# Mutating a nanobody against a GntR-family regulator

The target was a GntR-family transcriptional regulator from Bacillota.

Target sequence, possibly a single domain: MIIKIDSISQIPIYLQLRNEIVRGLGLGLLERGEELPAIRKIADELNINPMTVQKTFNILKAEGFIEIDRRSGARIYRDGNLKDKNFIESLRNQVIEAKARGYSFDDILKVLEEVRDV

Starting nanobody, numbered sequentially rather than by an antibody scheme: EVQLVESGGGLVQAGDSLRLSCTASGRIDSFKAVAWFRQAPGKEREFVSVIRIRFGAADYADSVRGRFSISADSAKNTVYLQMNSLKPEDTAVYYCAVSVSGSGLLLYVPGSYDHWGQGTQVTVSS

Predicted complex (target, then binder):
């Protein structure tokens, strides 16, 4: 489930939360410049350790997705963009791997079309 | 006080479609988000779908993605959940919920919603 943290998963909880926040931003459910709730509120609502939320925020800050102000807390980045040559090359490599796994070009296009509408 | 009224539930057969409606007593333009949750007997209330009113950004639980569609009609103060290809496991009471000013981060959590409807029963027979 995309809204529950899966404690049985091999993926660490802080990465699951990081992925959900980035996904929410990509889908438009989180807006640029939006203030995030306090760490304790997030931890309480998701029933996870506040230190796990803190670790997630540190990663998001390092990646540039959020800004942290000691007085006002965390917010989604407002200015510029996070475009990166390495990200585009990584995306290219994933398409090449999909071909190696036997996915057709039409299979890949279908994935792109599904994401376009979200 | 915001009041929400769900309608459109019923008894259908597997493979059928239903459209649920959630009509608000206030203007839905003032809400941050409207969501559908459902609760099957003996289960916890679970997220189904959410729409951000301002831009129409939407998301779905994995179990309904591709079969359900959420939309809003601001002129009628109504949010719809179109449910296609219904399965017996979709049987539940469906609840509409509103977040007036909550965070987009917590839209999947029931506790982040300020107002709830009374629910409408959907029963899918095999």
């Amino acid at each position: 489930m995309i809204i529950k943290i899966d404690s049985i998963s091999q993926i660490p909880i802080y990465l699951q939360l990081r992925n959900e926040i980035v996904r929410g931003l990509g889908l438009g459910l989180l807006e640029r410049g939006e203030e995030l709730p306090a760490i304790r509120k997030i931890a309480d609502e998701l029933n996870i350790n506040p230190m796990t939320v803190q670790k997630t925020f540190n990663i998001l800050k390092a990646e540039g997705f959020i800004e942290i102000d000691r007085r006002s807390g965390a917010r989604i980045y407002r200015d510029g963009n996070l475009k990166d040559k390495n990200f585009i090359e990584s995306l290219r490599n994933q398409v090449i791997e999909a071909k190696a796994r036997g996915y057709s070009f039409d299979d890949i296009l279908k994935v792109l079309e599904e994401v376009r509408d979200v | 006080e915001v009041q929400l009224v769900e309608s459109g539930g019923g008894l259908v057969q597997a493979g059928d479609s239903l459209r649920l409606s959630c009509t608000a007593s206030g203007r839905i333009d003032s809400f941050k988000a409207v969501a559908w949750f459902r609760q099957a007997p003996g289960k916890e209330r679970e997220f189904v779908s959410v729409i951000r009113i301002r831009f129409g950004a939407a998301d779905y639980a994995d179990s309904v993605r591709g079969r359900f569609s959420i939309s809003a009609d601001s002129a009628k103060n109504t949010v719809y959940l179109q449910m296609n290809s219904l399965k017996p496991e979709d049987t539940a009471v469906y609840y509409c919920a509103v977040s007036v000013s909550g965070s987009g981060l917590l839209l999947y959590v029931p506790g982040s919603y300020d107002h709830w409807g009374q629910g409408t029963q959907v029963t899918v027979s095999s």

All structures and outcomes were computed predictions, and nothing was measured in a laboratory.

## Round 1: Phenylalanine 55 to asparagine

Mutating phenylalanine 55 to asparagine, in the nanobody's CDR2 loop, was predicted to strengthen binding. The phenyl ring had rested against target Glu31, whereas the amide hydrogen-bonded to that glutamate and to the backbone of target Gly28. A compact side chain probably suited this polar spot better than a bulky aromatic one. This variant became the working design.

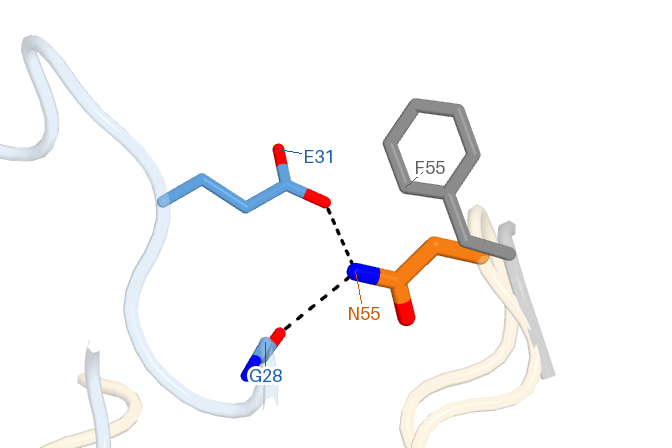
Phenylalanine 55 (gray) to asparagine (orange), with target Gly28 and Glu31 in blue. Here and below, any dashes link polar atoms that lie close in one sampled model; only those that persist from model to model count as bonds in the text.

## Round 2: Alanine 57 to valine

With alanine 57 changed to valine in CDR2, predicted affinity fell. Both side chains lay against target Gly28 and Leu29, so the added bulk found no new partner, while binder Arg52 lost its salt bridge to target Glu31. The branched residue may have nudged the loop out of position. Alanine was retained.

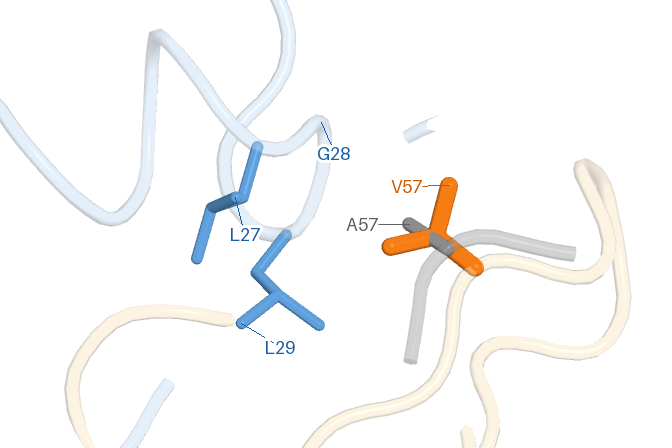
Alanine 57 to valine, beside target Leu27, Gly28 and Leu29.

## Round 3: Valine 109 to arginine

In CDR3, valine 109 to arginine was predicted to be tolerated, without benefit. Arginine preserved the valine's packing against target Glu45 and added a salt bridge and a hydrogen bond to that residue's backbone. The cost of desolvating and ordering a long, charged side chain may have offset these bonds. The working design kept valine.

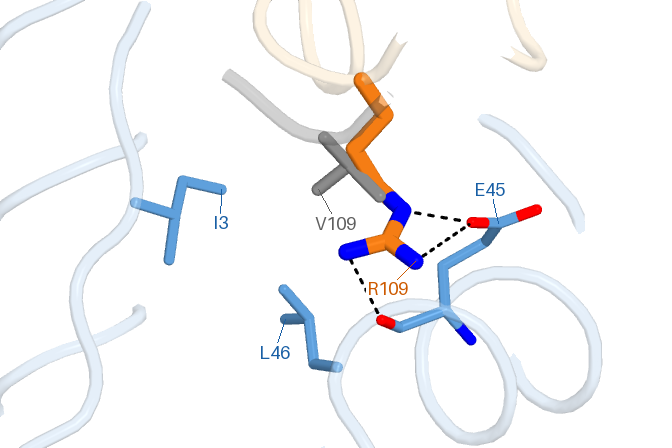
Valine 109 to arginine, near target Ile3, Glu45 and Leu46.

## Round 4: Leucine 105 to proline, leucine 107 to glycine

Leucine 105 to proline, together with leucine 107 to glycine, was computed to be unfavorable. Binder Leu105 had reached target Ile21, Pro37 and Ile42, but proline met only Leu30 and Pro37. Glycine lost a glancing contact with target Leu29, while binder Leu106 picked up target Ile42. Poorer hydrophobic burial or an altered CDR3 backbone could have been responsible. Neither mutation was kept.

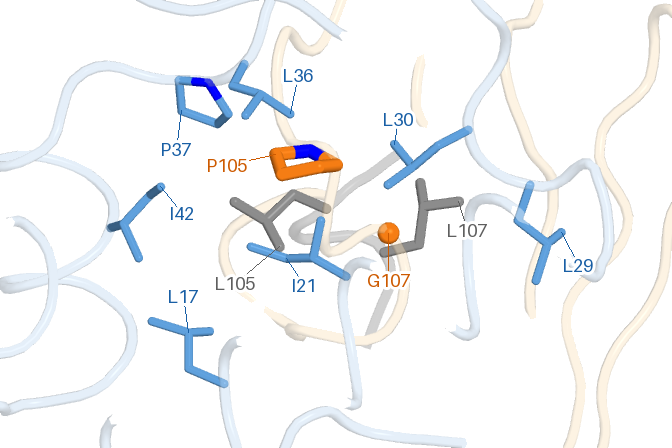
Leucine 105 to proline and leucine 107 to glycine, with target residues including Ile21, Leu29, Pro37 and Ile42.

## Round 5: Serine 103 to tyrosine, glycine 111 to arginine

When serine 103 became tyrosine and glycine 111 became arginine, the modelled interaction got stronger. Serine had touched only target Pro37, whereas tyrosine spread across Glu35, Leu36, Pro37 and Lys41. Arginine formed a salt bridge with target Glu45, which glycine had merely brushed. Both broader packing and charge pairing could have helped, and this round did not separate them. Both mutations entered the working design.

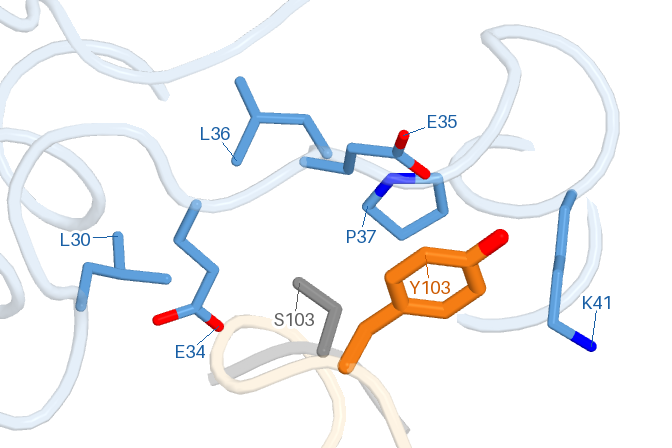
Serine 103 to tyrosine, with target Glu35, Leu36, Pro37 and Lys41.

## Round 6: Valine 109 to leucine, arginine 111 to valine

Valine 109 to leucine, paired with arginine 111 to valine, left predicted affinity about level. Leucine turned a marginal contact with target Glu45 into firmer packing, while position 111 gave up its salt bridge and only grazed that glutamate. Either the effects cancelled or neither mattered much. The pair was not adopted.

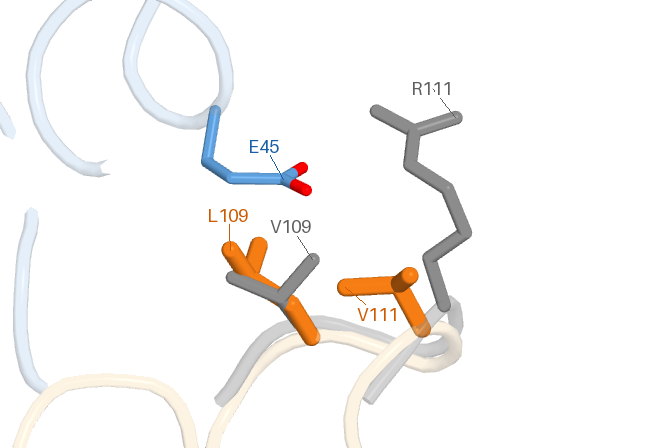
Valine 109 to leucine and arginine 111 to valine, around target Glu45.

## Round 7: Tyrosine 103 to threonine

Changing tyrosine 103 to threonine was predicted to weaken binding. Threonine held on to target Pro37 and hydrogen-bonded to Glu34, but lost the packing against Glu35, Leu36 and Lys41. Binder Asp59 gained contact with target Leu27. The ring's broad coverage was apparently worth more than these additions, and tyrosine stayed.

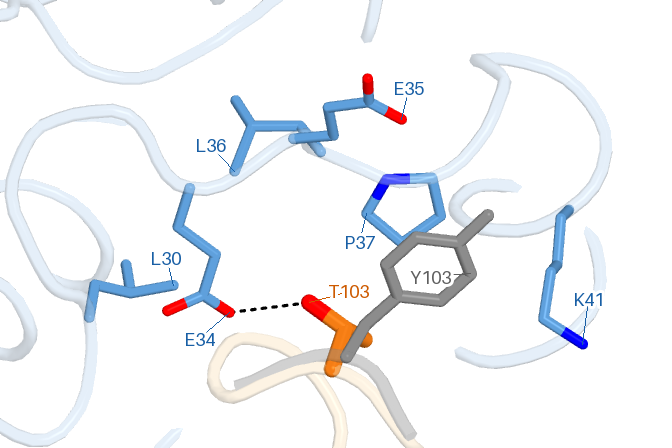
Tyrosine 103 to threonine, beside target Glu34 through Pro37 and Lys41.

## Round 8: Valine 109 to leucine, serine 112 to glutamate

Combining valine 109 to leucine with serine 112 to glutamate was predicted to be advantageous. Leucine again settled against target Glu45, and glutamate formed a salt bridge with target Lys41, where serine had lacked a stable partner. The neutral result in round 6 pointed tentatively to glutamate as the contributor, although neither mutation was tested alone.

Other contacts shifted too. Binder Gly104 gained a backbone hydrogen bond with target Met1, while binder Asn55 and Asp59 lost their bonds to target Glu31 and Arg23, respectively. Both mutations were carried forward.

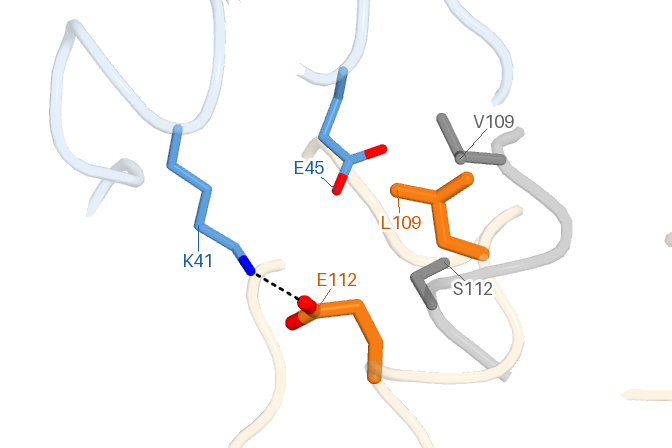
Valine 109 to leucine and serine 112 to glutamate, with target Lys41 and Glu45.

## Round 9: Asparagine 55 to serine

Asparagine 55 to serine was computed to be roughly neutral. Serine preserved the hydrogen bond to the backbone of target Gly28 and also nestled against that residue, suggesting that either small polar side chain could serve. Elsewhere, binder Asp59 reached target Ile2, and binder Lys32 lost its salt bridge to target Glu34. Asparagine remained.

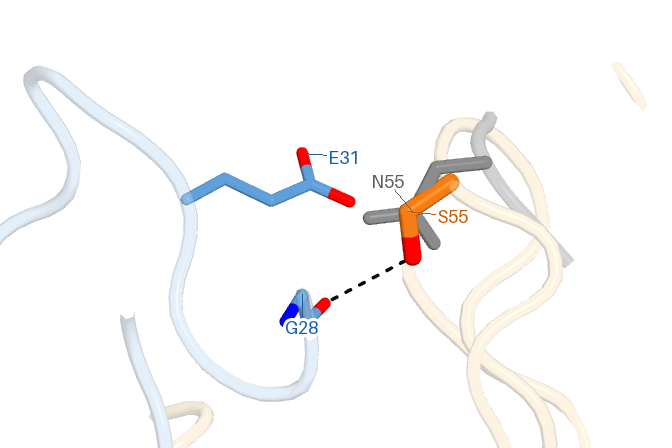
Asparagine 55 to serine, near target Gly28 and Glu31.

## Round 10: Tyrosine 103 to isoleucine

On mutation of tyrosine 103 to isoleucine, the modelled interaction got weaker. Of the ring's target partners, only Pro37 remained. Binder Leu106 also lost contact with target Glu45, and binder Arg111 came near the similarly charged target Lys41. Hydrophobicity alone seemed insufficient without the reach and flat face of tyrosine. The mutation was discarded.

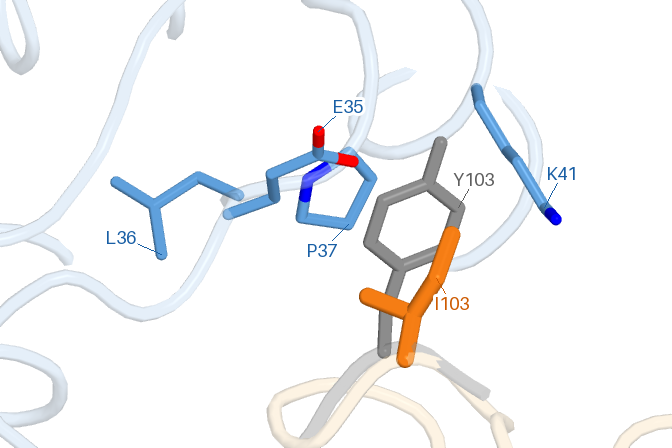
Tyrosine 103 to isoleucine, with target Glu35, Leu36, Pro37 and Lys41.

## Round 11: Asparagine 55 to tyrosine, leucine 106 to lysine

Asparagine 55 to tyrosine, made alongside leucine 106 to lysine, was predicted to be severely damaging. Asparagine had bonded to the backbone of target Gly28, and leucine had lain against target Pro37, Lys41 and Glu45. The variant could not be placed reliably, so no new contacts were available to explain the loss. A bulky ring at 55 and a positive charge beside target Lys41 were both plausible causes. Both mutations were dropped.

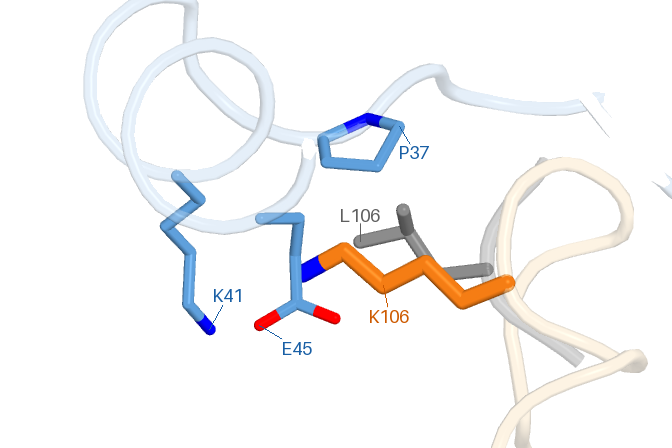
Leucine 106 to lysine, with target Pro37, Lys41 and Glu45.

## Round 12: Arginine 54 to phenylalanine

Mutating arginine 54 to phenylalanine made little difference to predicted binding. The ring still leaned on target Glu31 but could not form the arginine's salt bridge. Bridges from binder Arg52 to target Glu31 and binder Lys32 to target Glu34 also disappeared, while binder Leu105 gained target Ile21. Those ion pairs may have contributed little, or the packing compensated. The working design was unchanged.

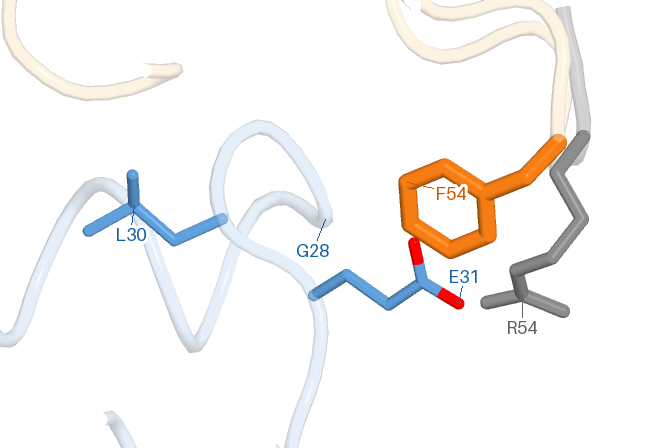
Arginine 54 to phenylalanine, beside target Gly28, Leu30 and Glu31.

## Round 13: Arginine 52 to lysine, tyrosine 103 to isoleucine

With arginine 52 changed to lysine and tyrosine 103 to isoleucine, predicted affinity fell sharply. Lysine kept the salt bridges to target Glu31 and Glu34 and the contacts with Leu29, losing only the packing against Glu31. Isoleucine covered target Leu36 and Pro37 but not Glu35 or Lys41. Because isoleucine alone had cost less in round 10, lysine probably added to the damage, perhaps for lack of arginine's flat guanidinium group. Neither was retained.

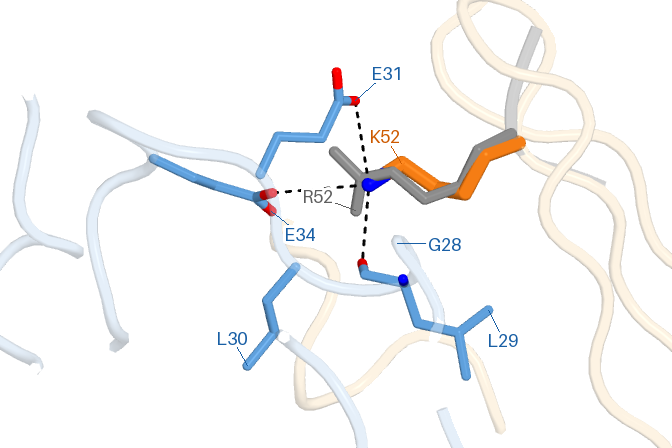
Arginine 52 to lysine, with target Leu29, Glu31 and Glu34.

## Round 14: Asparagine 55 to phenylalanine, tyrosine 103 to serine

Returning asparagine 55 to phenylalanine and tyrosine 103 to serine was computed to be unfavorable. Phenylalanine traded the hydrogen bond with target Gly28 for packing against Glu31. Serine bonded to target Glu34 and the backbone of Glu35, but its packing shrank to Pro37. The result agreed with rounds 1 and 7, without showing how the loss was divided. The working design kept asparagine and tyrosine.

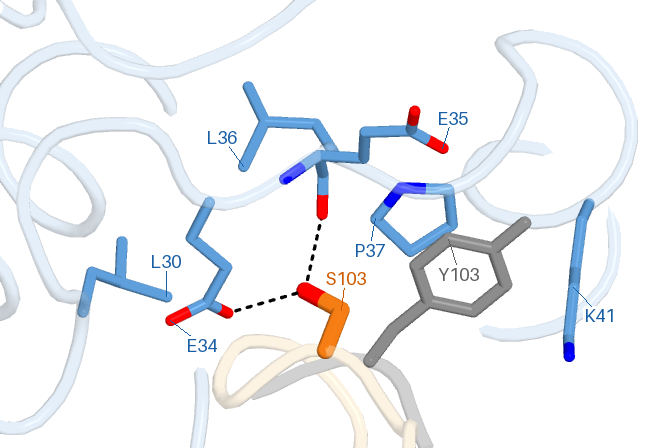
Tyrosine 103 to serine, near target Glu34 through Pro37 and Lys41.

## Round 15: Asparagine 55 to glycine, tyrosine 108 to phenylalanine

Asparagine 55 to glycine, with tyrosine 108 to phenylalanine, was predicted to be tolerated, with no net gain. Glycine lost the hydrogen bond to target Gly28. Phenylalanine touched target Met1, Ile2, Ile3 and Leu46, where tyrosine had met only Ile2. The wider packing may have balanced the missing bond, or that bond may have been dispensable. The pair was set aside.

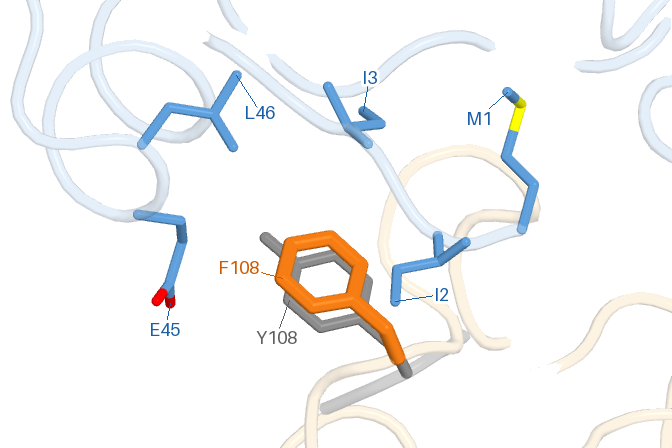
Tyrosine 108 to phenylalanine, with target Met1, Ile2, Ile3 and Leu46.

## Round 16: Tyrosine 103 to arginine, arginine 111 to tyrosine

Tyrosine 103 to arginine, combined with arginine 111 to tyrosine, was predicted to weaken binding greatly. Arginine at 103 only skimmed target Glu34, Glu35 and Pro37. Tyrosine at 111 replaced the salt bridge with hydrogen bonds and packing to target Lys41 and Glu45. Earlier rounds made the lost ring at 103 a likely cause, though position 111 may have shared the blame. Neither mutation was adopted.

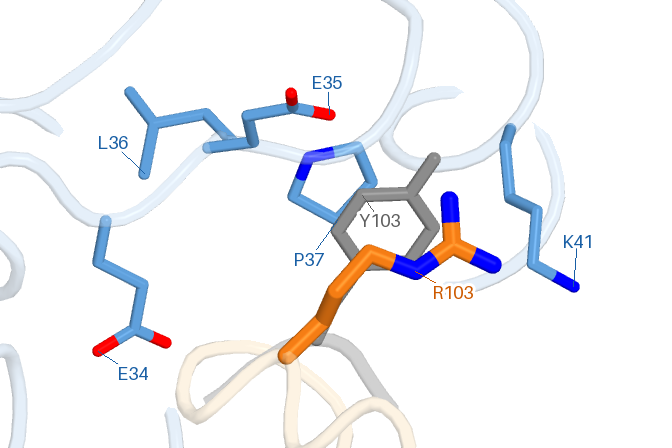
Tyrosine 103 to arginine, beside target Glu34 through Pro37 and Lys41.

## The final design

The working design from round 8 was the best overall. It carried phenylalanine 55 to asparagine, serine 103 to tyrosine, valine 109 to leucine, glycine 111 to arginine and serine 112 to glutamate. Its interface was modelled with confidence, and its predicted binding was far stronger than that of the starting nanobody.

Final sequence: EVQLVESGGGLVQAGDSLRLSCTASGRIDSFKAVAWFRQAPGKEREFVSVIRIRNGAADYADSVRGRFSISADSAKNTVYLQMNSLKPEDTAVYYCAVSVSGYGLLLYLPREYDHWGQGTQVTVSS

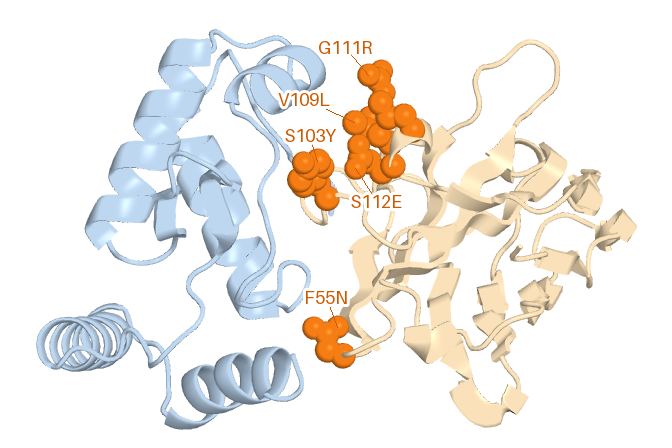
The final complex, with the target in pale blue, the nanobody in pale orange and the mutated side chains as orange spheres.

## What this target wants from a binder

In CDR3, the predictions favored broad packing around target Pro37. Tyrosine at binder position 103 was the clearest preference, since neither threonine nor isoleucine could replace it. Binder Leu105 and Leu106 supplied neighboring hydrophobic contacts, although their importance was tested only in double mutants.

In CDR2, facing target Gly28 through Glu34, the predictions favored arginine at 52, a compact residue such as asparagine or serine at 55, and alanine at 57.

Complementary charges, binder Arg111 opposite target Glu45 and binder Glu112 opposite target Lys41, each arrived in a favorable pair of mutations. Salt bridges alone were a poor guide, however, because adding one at binder position 109 or removing one at 54 scarcely changed predicted affinity.

The predictions argued against losing the binder's ring at 103, placing an aromatic residue at 55 or enlarging 57 to valine. With less certainty, they also disfavored lysine at 52 or 106, and proline at 105 combined with glycine at 107.